# Designing a minibinder against a SWIM-type domain-containing protein

Target, a SWIM-type domain-containing protein: MNIFILDKDPVIAAQMQCDKHVVKMIVESAQMLSTVHRYLDGSEFISYSKNGRKIKRWCHWTDTVPPIHLYKSVMINHPCTIWSWRSLDNYIWHCEHALALCAEYTHRYGKRHKTQQILEWCSINYPYNLYHKGLTEFAQAMPDEYKDPDPVKAYRAYYLGEKAAFAKWTKRNTPEWYLTNDKTMVQSA

Starting binder: GKEELKKEYEELKKRKEELEQKIAEAKKEGKRKEGYELFKELLAVIFRMAEIAEKLGNKPEYEKYVAMLGPESLEAYLEARAAR

All structures and binding effects here are computed, and none has been tested experimentally.

## Helix 4 and the target's strands

Round 1 tries M68G/E79R. Binder Met68, in helix 3, rests on target Thr64 and hydrogen-bonds through its backbone to His69. Binder Glu79, in helix 4, hydrogen-bonds to target Ser47 and forms a salt bridge with Arg57.

In silico, the pair should raise affinity, and it becomes the parent sequence. Gly68 keeps the backbone bond, Arg79 lies against target Ser47 and Tyr48, and binder Glu72 now pairs with target Arg57. This rearrangement may outweigh some lost helix 2 contacts, though neither mutation can be credited alone.

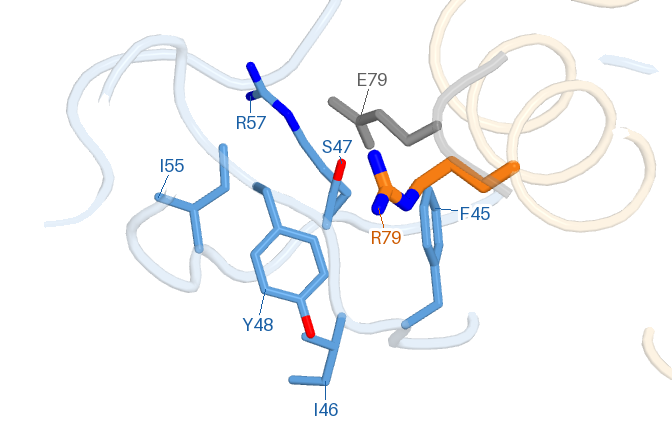
E79R near target Ser47, Tyr48 and Arg57, with the old side chain gray, the new one orange and target residues blue. The close-ups each come from a single predicted structure, whose polar contacts are dashed; the text goes by what most predictions agree on, which may be fewer bonds.

Round 2 tries E72Q/R79E. Binder Glu72, early in helix 4, sits among target Arg38, Arg57 and Lys72 and hydrogen-bonds to Ser73 and the Trp58 backbone. Binder Arg79 touches target Ser47 and Tyr48.

Introducing these mutations sharply decreases predicted affinity, so the parent stays. No reliable binding mode emerges. Since the starting design accommodated Glu79, suspicion falls on Gln72, which has glutamate's shape but lacks the charge that suits this basic pocket.

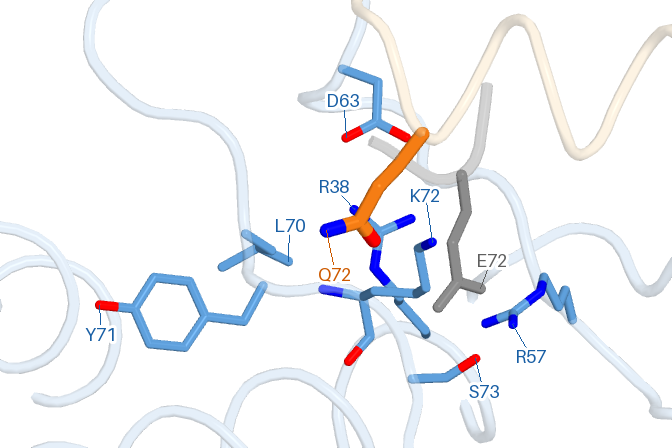
E72Q among target Arg38, Arg57, Lys72 and Ser73.

## Around target Trp61 and Asp63

Round 3 tries K27V/E75N. Binder Lys27, in helix 1, lies against target Trp61 and Tyr128. Binder Glu75, in helix 4, touches target Phe45, hydrogen-bonds to Ser47 and pairs with Arg57.

The modeled hold on the target becomes much looser, and the variant is dropped. Its placement is uncertain, but valine may be too short to reach the aromatic rings, and asparagine cannot form a salt bridge.

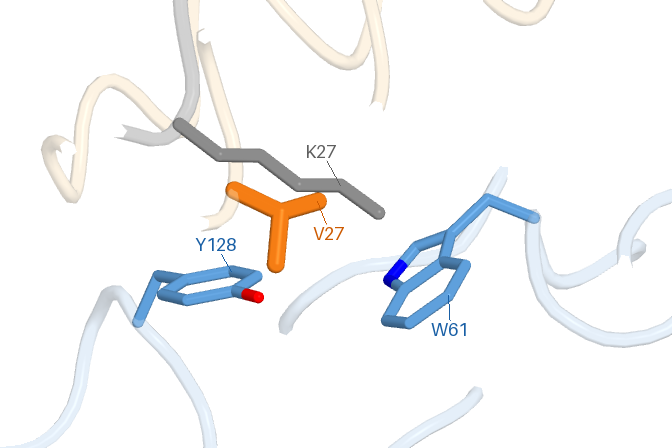
K27V beside target Trp61 and Tyr128.

Round 4 tries K27I/L69N. Besides binder Lys27, this alters Leu69, in the loop before helix 4, which only grazes target Asp63, Thr64 and His69.

The change is predicted to hurt binding badly and is not kept. The complex has no dependable structure. Isoleucine may substitute poorly for the long lysine, or asparagine may unsettle the loop, whose faint contacts explain little by themselves.

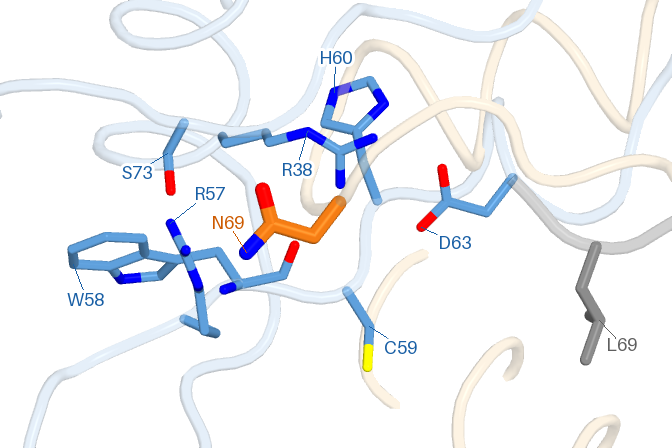
L69N laid onto the parent's pose, near target Cys59, His60 and Asp63.

Round 5 tries F39Q/S73F. Binder Phe39, in helix 2, nestles against target Cys59, His60 and Trp61. Binder Ser73, in helix 4, touches target Cys59 and hydrogen-bonds to Asp63 through both side chain and backbone.

The model suggests that affinity ends up far lower, so the parent stands. Gln39 hydrogen-bonds to target Trp61 but leaves Cys59 and His60. Phe73 meets target Asp63 and Thr64, keeping only the backbone bond. Losing an aromatic contact and a hydroxyl partner for aspartate could both contribute.

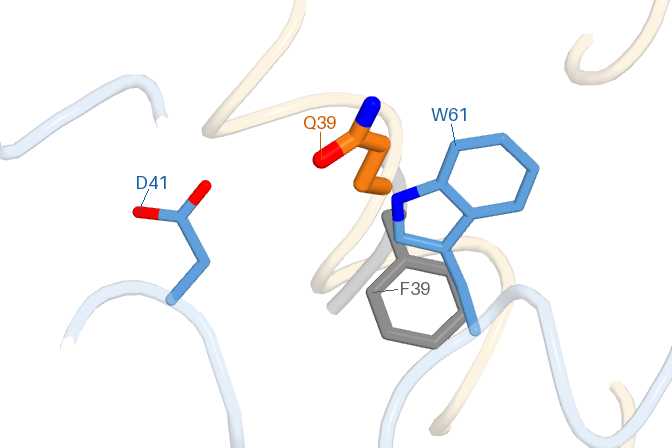
F39Q near target Asp41 and Trp61, with the old binder laid onto the new pose.

## The pocket by target Arg38

Round 6 tries K40E/E72R. Binder Lys40, in helix 2, just brushes target Ser43, while binder Glu72 occupies the basic pocket.

In silico, these charge reversals should greatly lower affinity, and they are discarded. The binder finds no convincing position, plausibly because Arg72 is repelled by target Arg38 and Arg57.

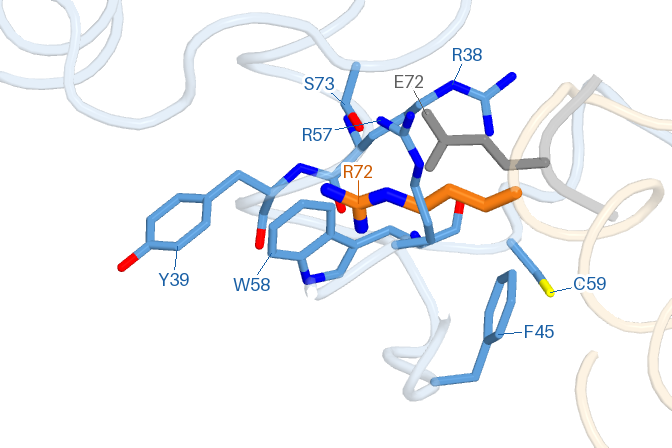
E72R laid onto the parent's pose, near target Arg38, Arg57 and Trp58.

Round 7 tries E72S/S73T. These binder neighbors hydrogen-bond to the target, Glu72 to Trp58 and Ser73, and binder Ser73 to Asp63.

Introducing the pair steeply decreases computed affinity, and the parent is retained. With no trustworthy pose, the reasons are inferred: serine lacks glutamate's reach and charge, and threonine's extra methyl may crowd a tight site.

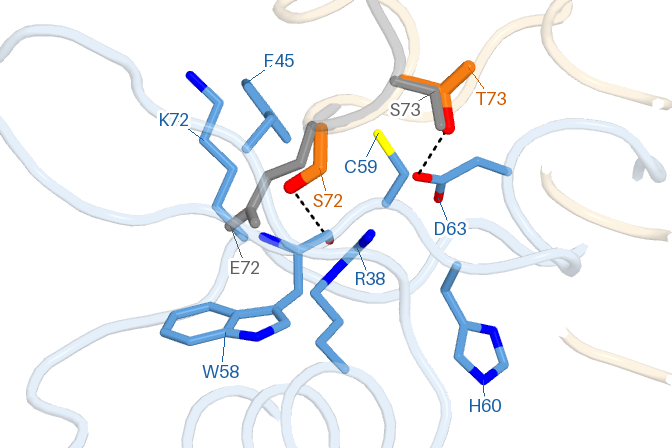
E72S/S73T near target Arg38, Trp58, Cys59 and Asp63.

## Target Tyr128 and the Phe45 surface

Round 8 tries R32N/A76L. Binder Arg32, in helix 2, leans on target Tyr128 and hydrogen-bonds to its backbone. Binder Ala76, in helix 4, touches target Phe45.

The predicted hold on the target tightens, making this the parent sequence. Asn32 still touches Tyr128, without the hydrogen bond. Leu76 spans target Phe45 and Cys59, and binder Glu72 gains a salt bridge to target Arg38. Fuller coverage of a hydrophobic patch is a plausible cause, although Leu76 is not tested alone.

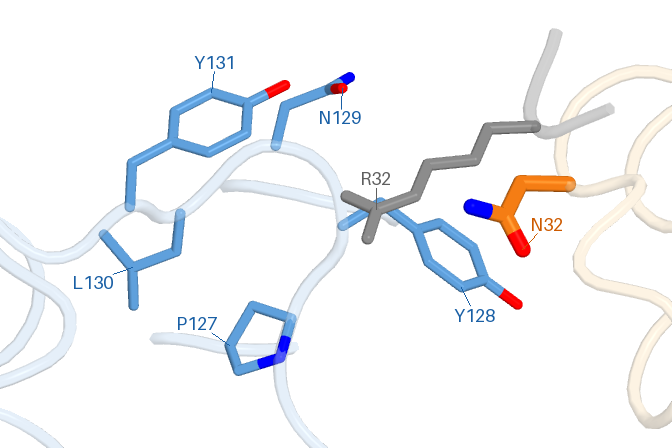
R32N beside target Pro127, Tyr128 and Asn129.

Round 9 tries K40A/E72K. Binder Lys40 still makes only glancing contact with target Ser43, and binder Glu72 pairs with target Arg38.

This change is expected to hurt binding severely and is set aside. No clear binding mode remains. As in round 6, a positive charge at position 72 probably conflicts with the target's arginines.

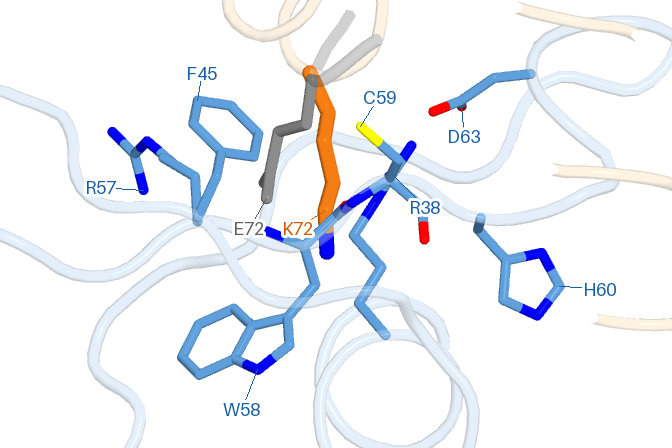
E72K laid onto the parent's pose, near target Arg38, Arg57 and Trp58.

Round 10 tries I46L/R79L. Binder Ile46, in helix 2, rests on target Thr64, and binder Arg79 on target Ser47 and Tyr48.

The model suggests that affinity stays about where it was, so the parent is unchanged. Leu46 keeps the Thr64 contact, while Leu79 touches target Phe45 and Ser47. Both positions seem tolerant, unless the two effects cancel.

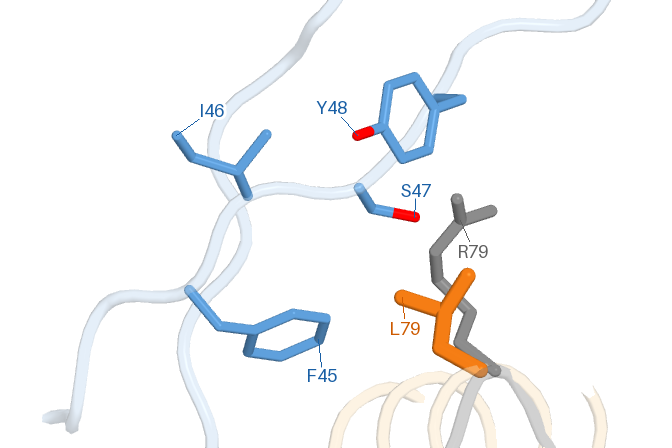
R79L near target Phe45, Ser47 and Tyr48.

## Helix 4 and its supporting helices

Round 11 tries E72Q/E75A. Binder Glu72 forms a salt bridge with target Arg38. Binder Glu75 forms one with target Arg57 and also contacts Phe45 and Ser47.

In silico, the pair should lower affinity drastically, and it goes no further. The binder cannot be placed with confidence, probably because neither replacement offers the arginines a negative charge.

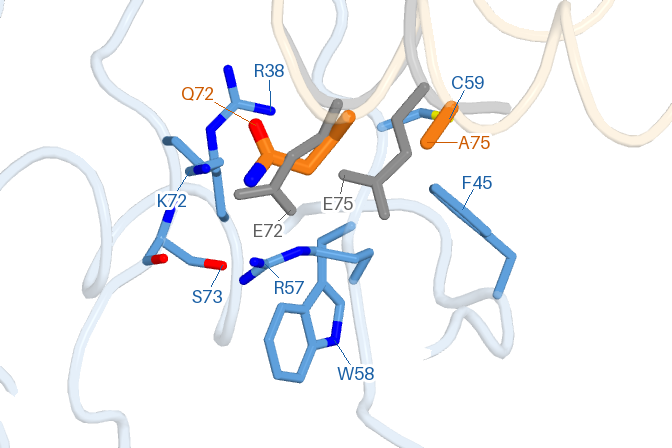
E72Q/E75A laid onto the parent's pose, near target Arg38, Phe45 and Arg57.

Round 12 tries K27E/E75L. Binder Lys27 now rests on target Trp61 alone, and binder Glu75 bridges target Ser47 and Arg57.

Introducing these mutations greatly decreases predicted affinity, and the parent stays. The resulting pose is unreliable. Leucine can neither hydrogen-bond to Ser47 nor pair with Arg57, and glutamate may suit a tryptophan ring less well than lysine does.

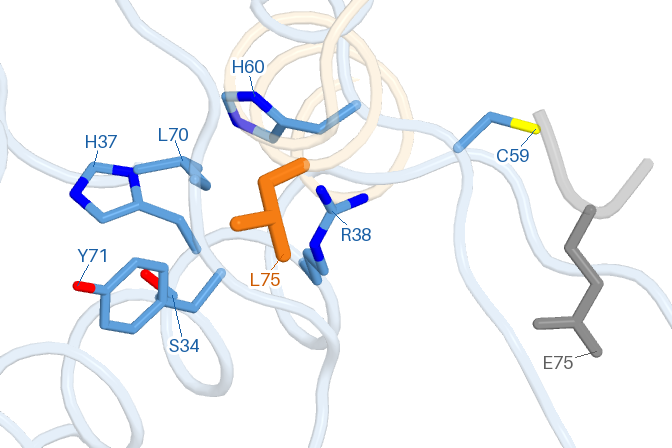
E75L with target His37, Arg38, Cys59 and His60.

Round 13 tries L76K/R79P. Binder Leu76 covers target Phe45 and Cys59, while binder Arg79 touches target Ser47 and Tyr48.

The computed hold becomes far looser, so neither mutation is kept. No well-defined complex emerges. Lysine would bring charge onto a hydrophobic patch, and proline, lacking a backbone NH, could disrupt helix 4.

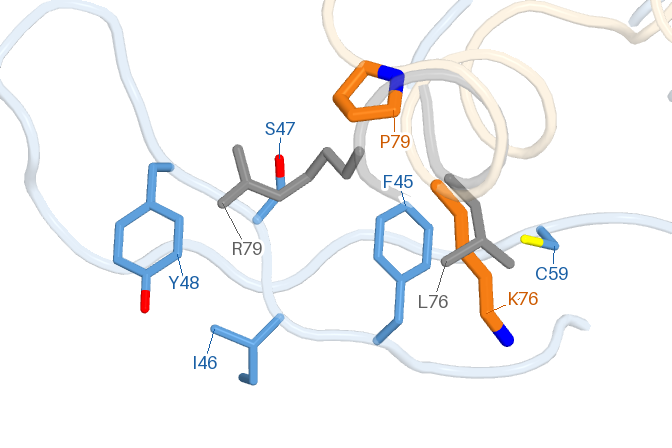
L76K/R79P near target Phe45, Ser47, Tyr48 and Cys59.

Round 14 tries Y65P/S73Q. Binder Tyr65, in helix 3, has no consistent target contact. Binder Ser73 fits against target Cys59 and Asp63.

The change is predicted to hurt binding heavily and is abandoned. The binder's position is again uncertain. Proline may distort helix 3, and glutamine, like the other replacements for Ser73, may be too large.

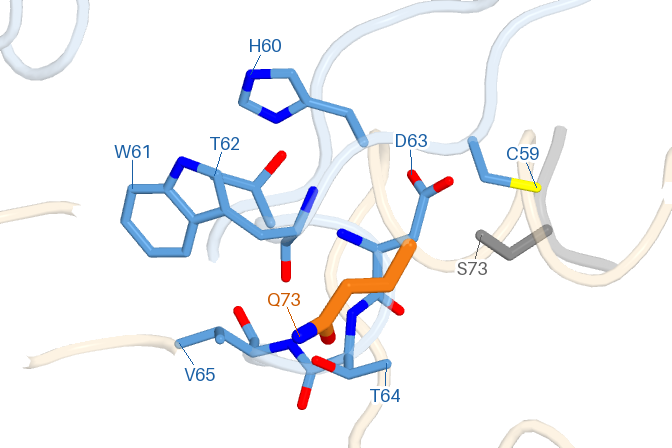
S73Q laid onto the parent's pose, near target Cys59, Asp63 and Thr64.

Round 15 tries Y36L/R79S. Binder Tyr36, in helix 2, lies on target Gly42, and binder Arg79 on target Ser47 and Tyr48.

The model suggests that affinity ends up higher, and both mutations are carried forward. Leu36 touches target Ser43, Ser79 makes no lasting contact, and binder Phe39 loses a contact with target Thr64. These contacts do not explain the gain, but position 79 apparently need not touch the target.

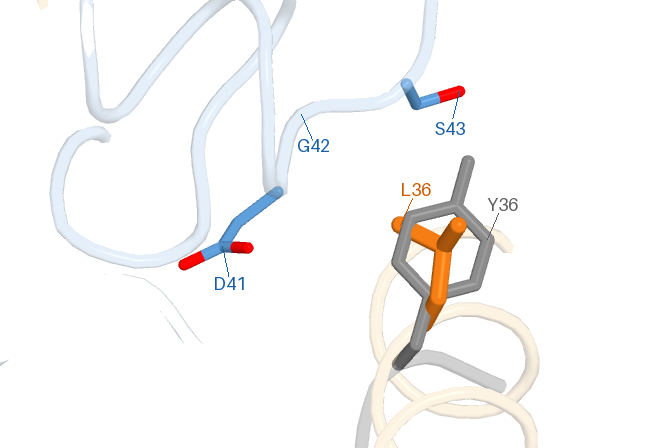
Y36L beside target Asp41, Gly42 and Ser43.

## What the target wants from a binder

The best design comes from round 15 and carries R32N/Y36L/M68G/A76L/E79S relative to the start. Its modeled interface is well defined, and its predicted binding is far better than the starting binder's.

Final binder: GKEELKKEYEELKKRKEELEQKIAEAKKEGKNKEGLELFKELLAVIFRMAEIAEKLGNKPEYEKYVAGLGPESLELYLSARAAR

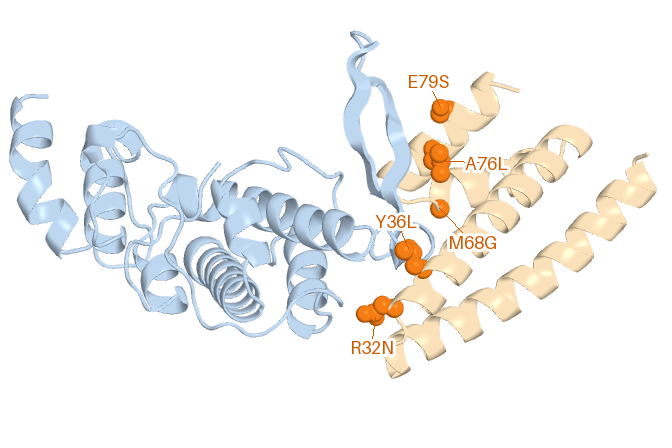
The final complex, with the target pale blue, the binder pale orange and side chains that differ from the start as orange spheres.

The predictions favor an interface centered on helix 4, although paired mutations leave each residue's share uncertain. The strongest case is for glutamate at binder position 72, pairing with target Arg38 and hydrogen-bonding to Trp58 and Ser73. Glutamate also suits position 75, facing target Arg57, Lys72 and Ser47. Binder position 73 favors a small serine that bonds to target Asp63, as does the backbone of nearby binder Gly70.

Around this polar core, the models favor hydrophobic contacts: binder Leu76 on target Phe45 and Cys59, Phe39 on Cys59, His60 and Trp61, and isoleucine or leucine at binder position 46 on Thr64. Binder Lys27, against target Trp61 and Tyr128, is worth retaining. Binder positions 32, 36, 68 and 79 accept smaller side chains.

The predictions argue against removing or reversing the binder's negative charges at 72 and 75, enlarging Ser73, placing polar side chains at 39 or 76, and putting proline within helices 3 and 4.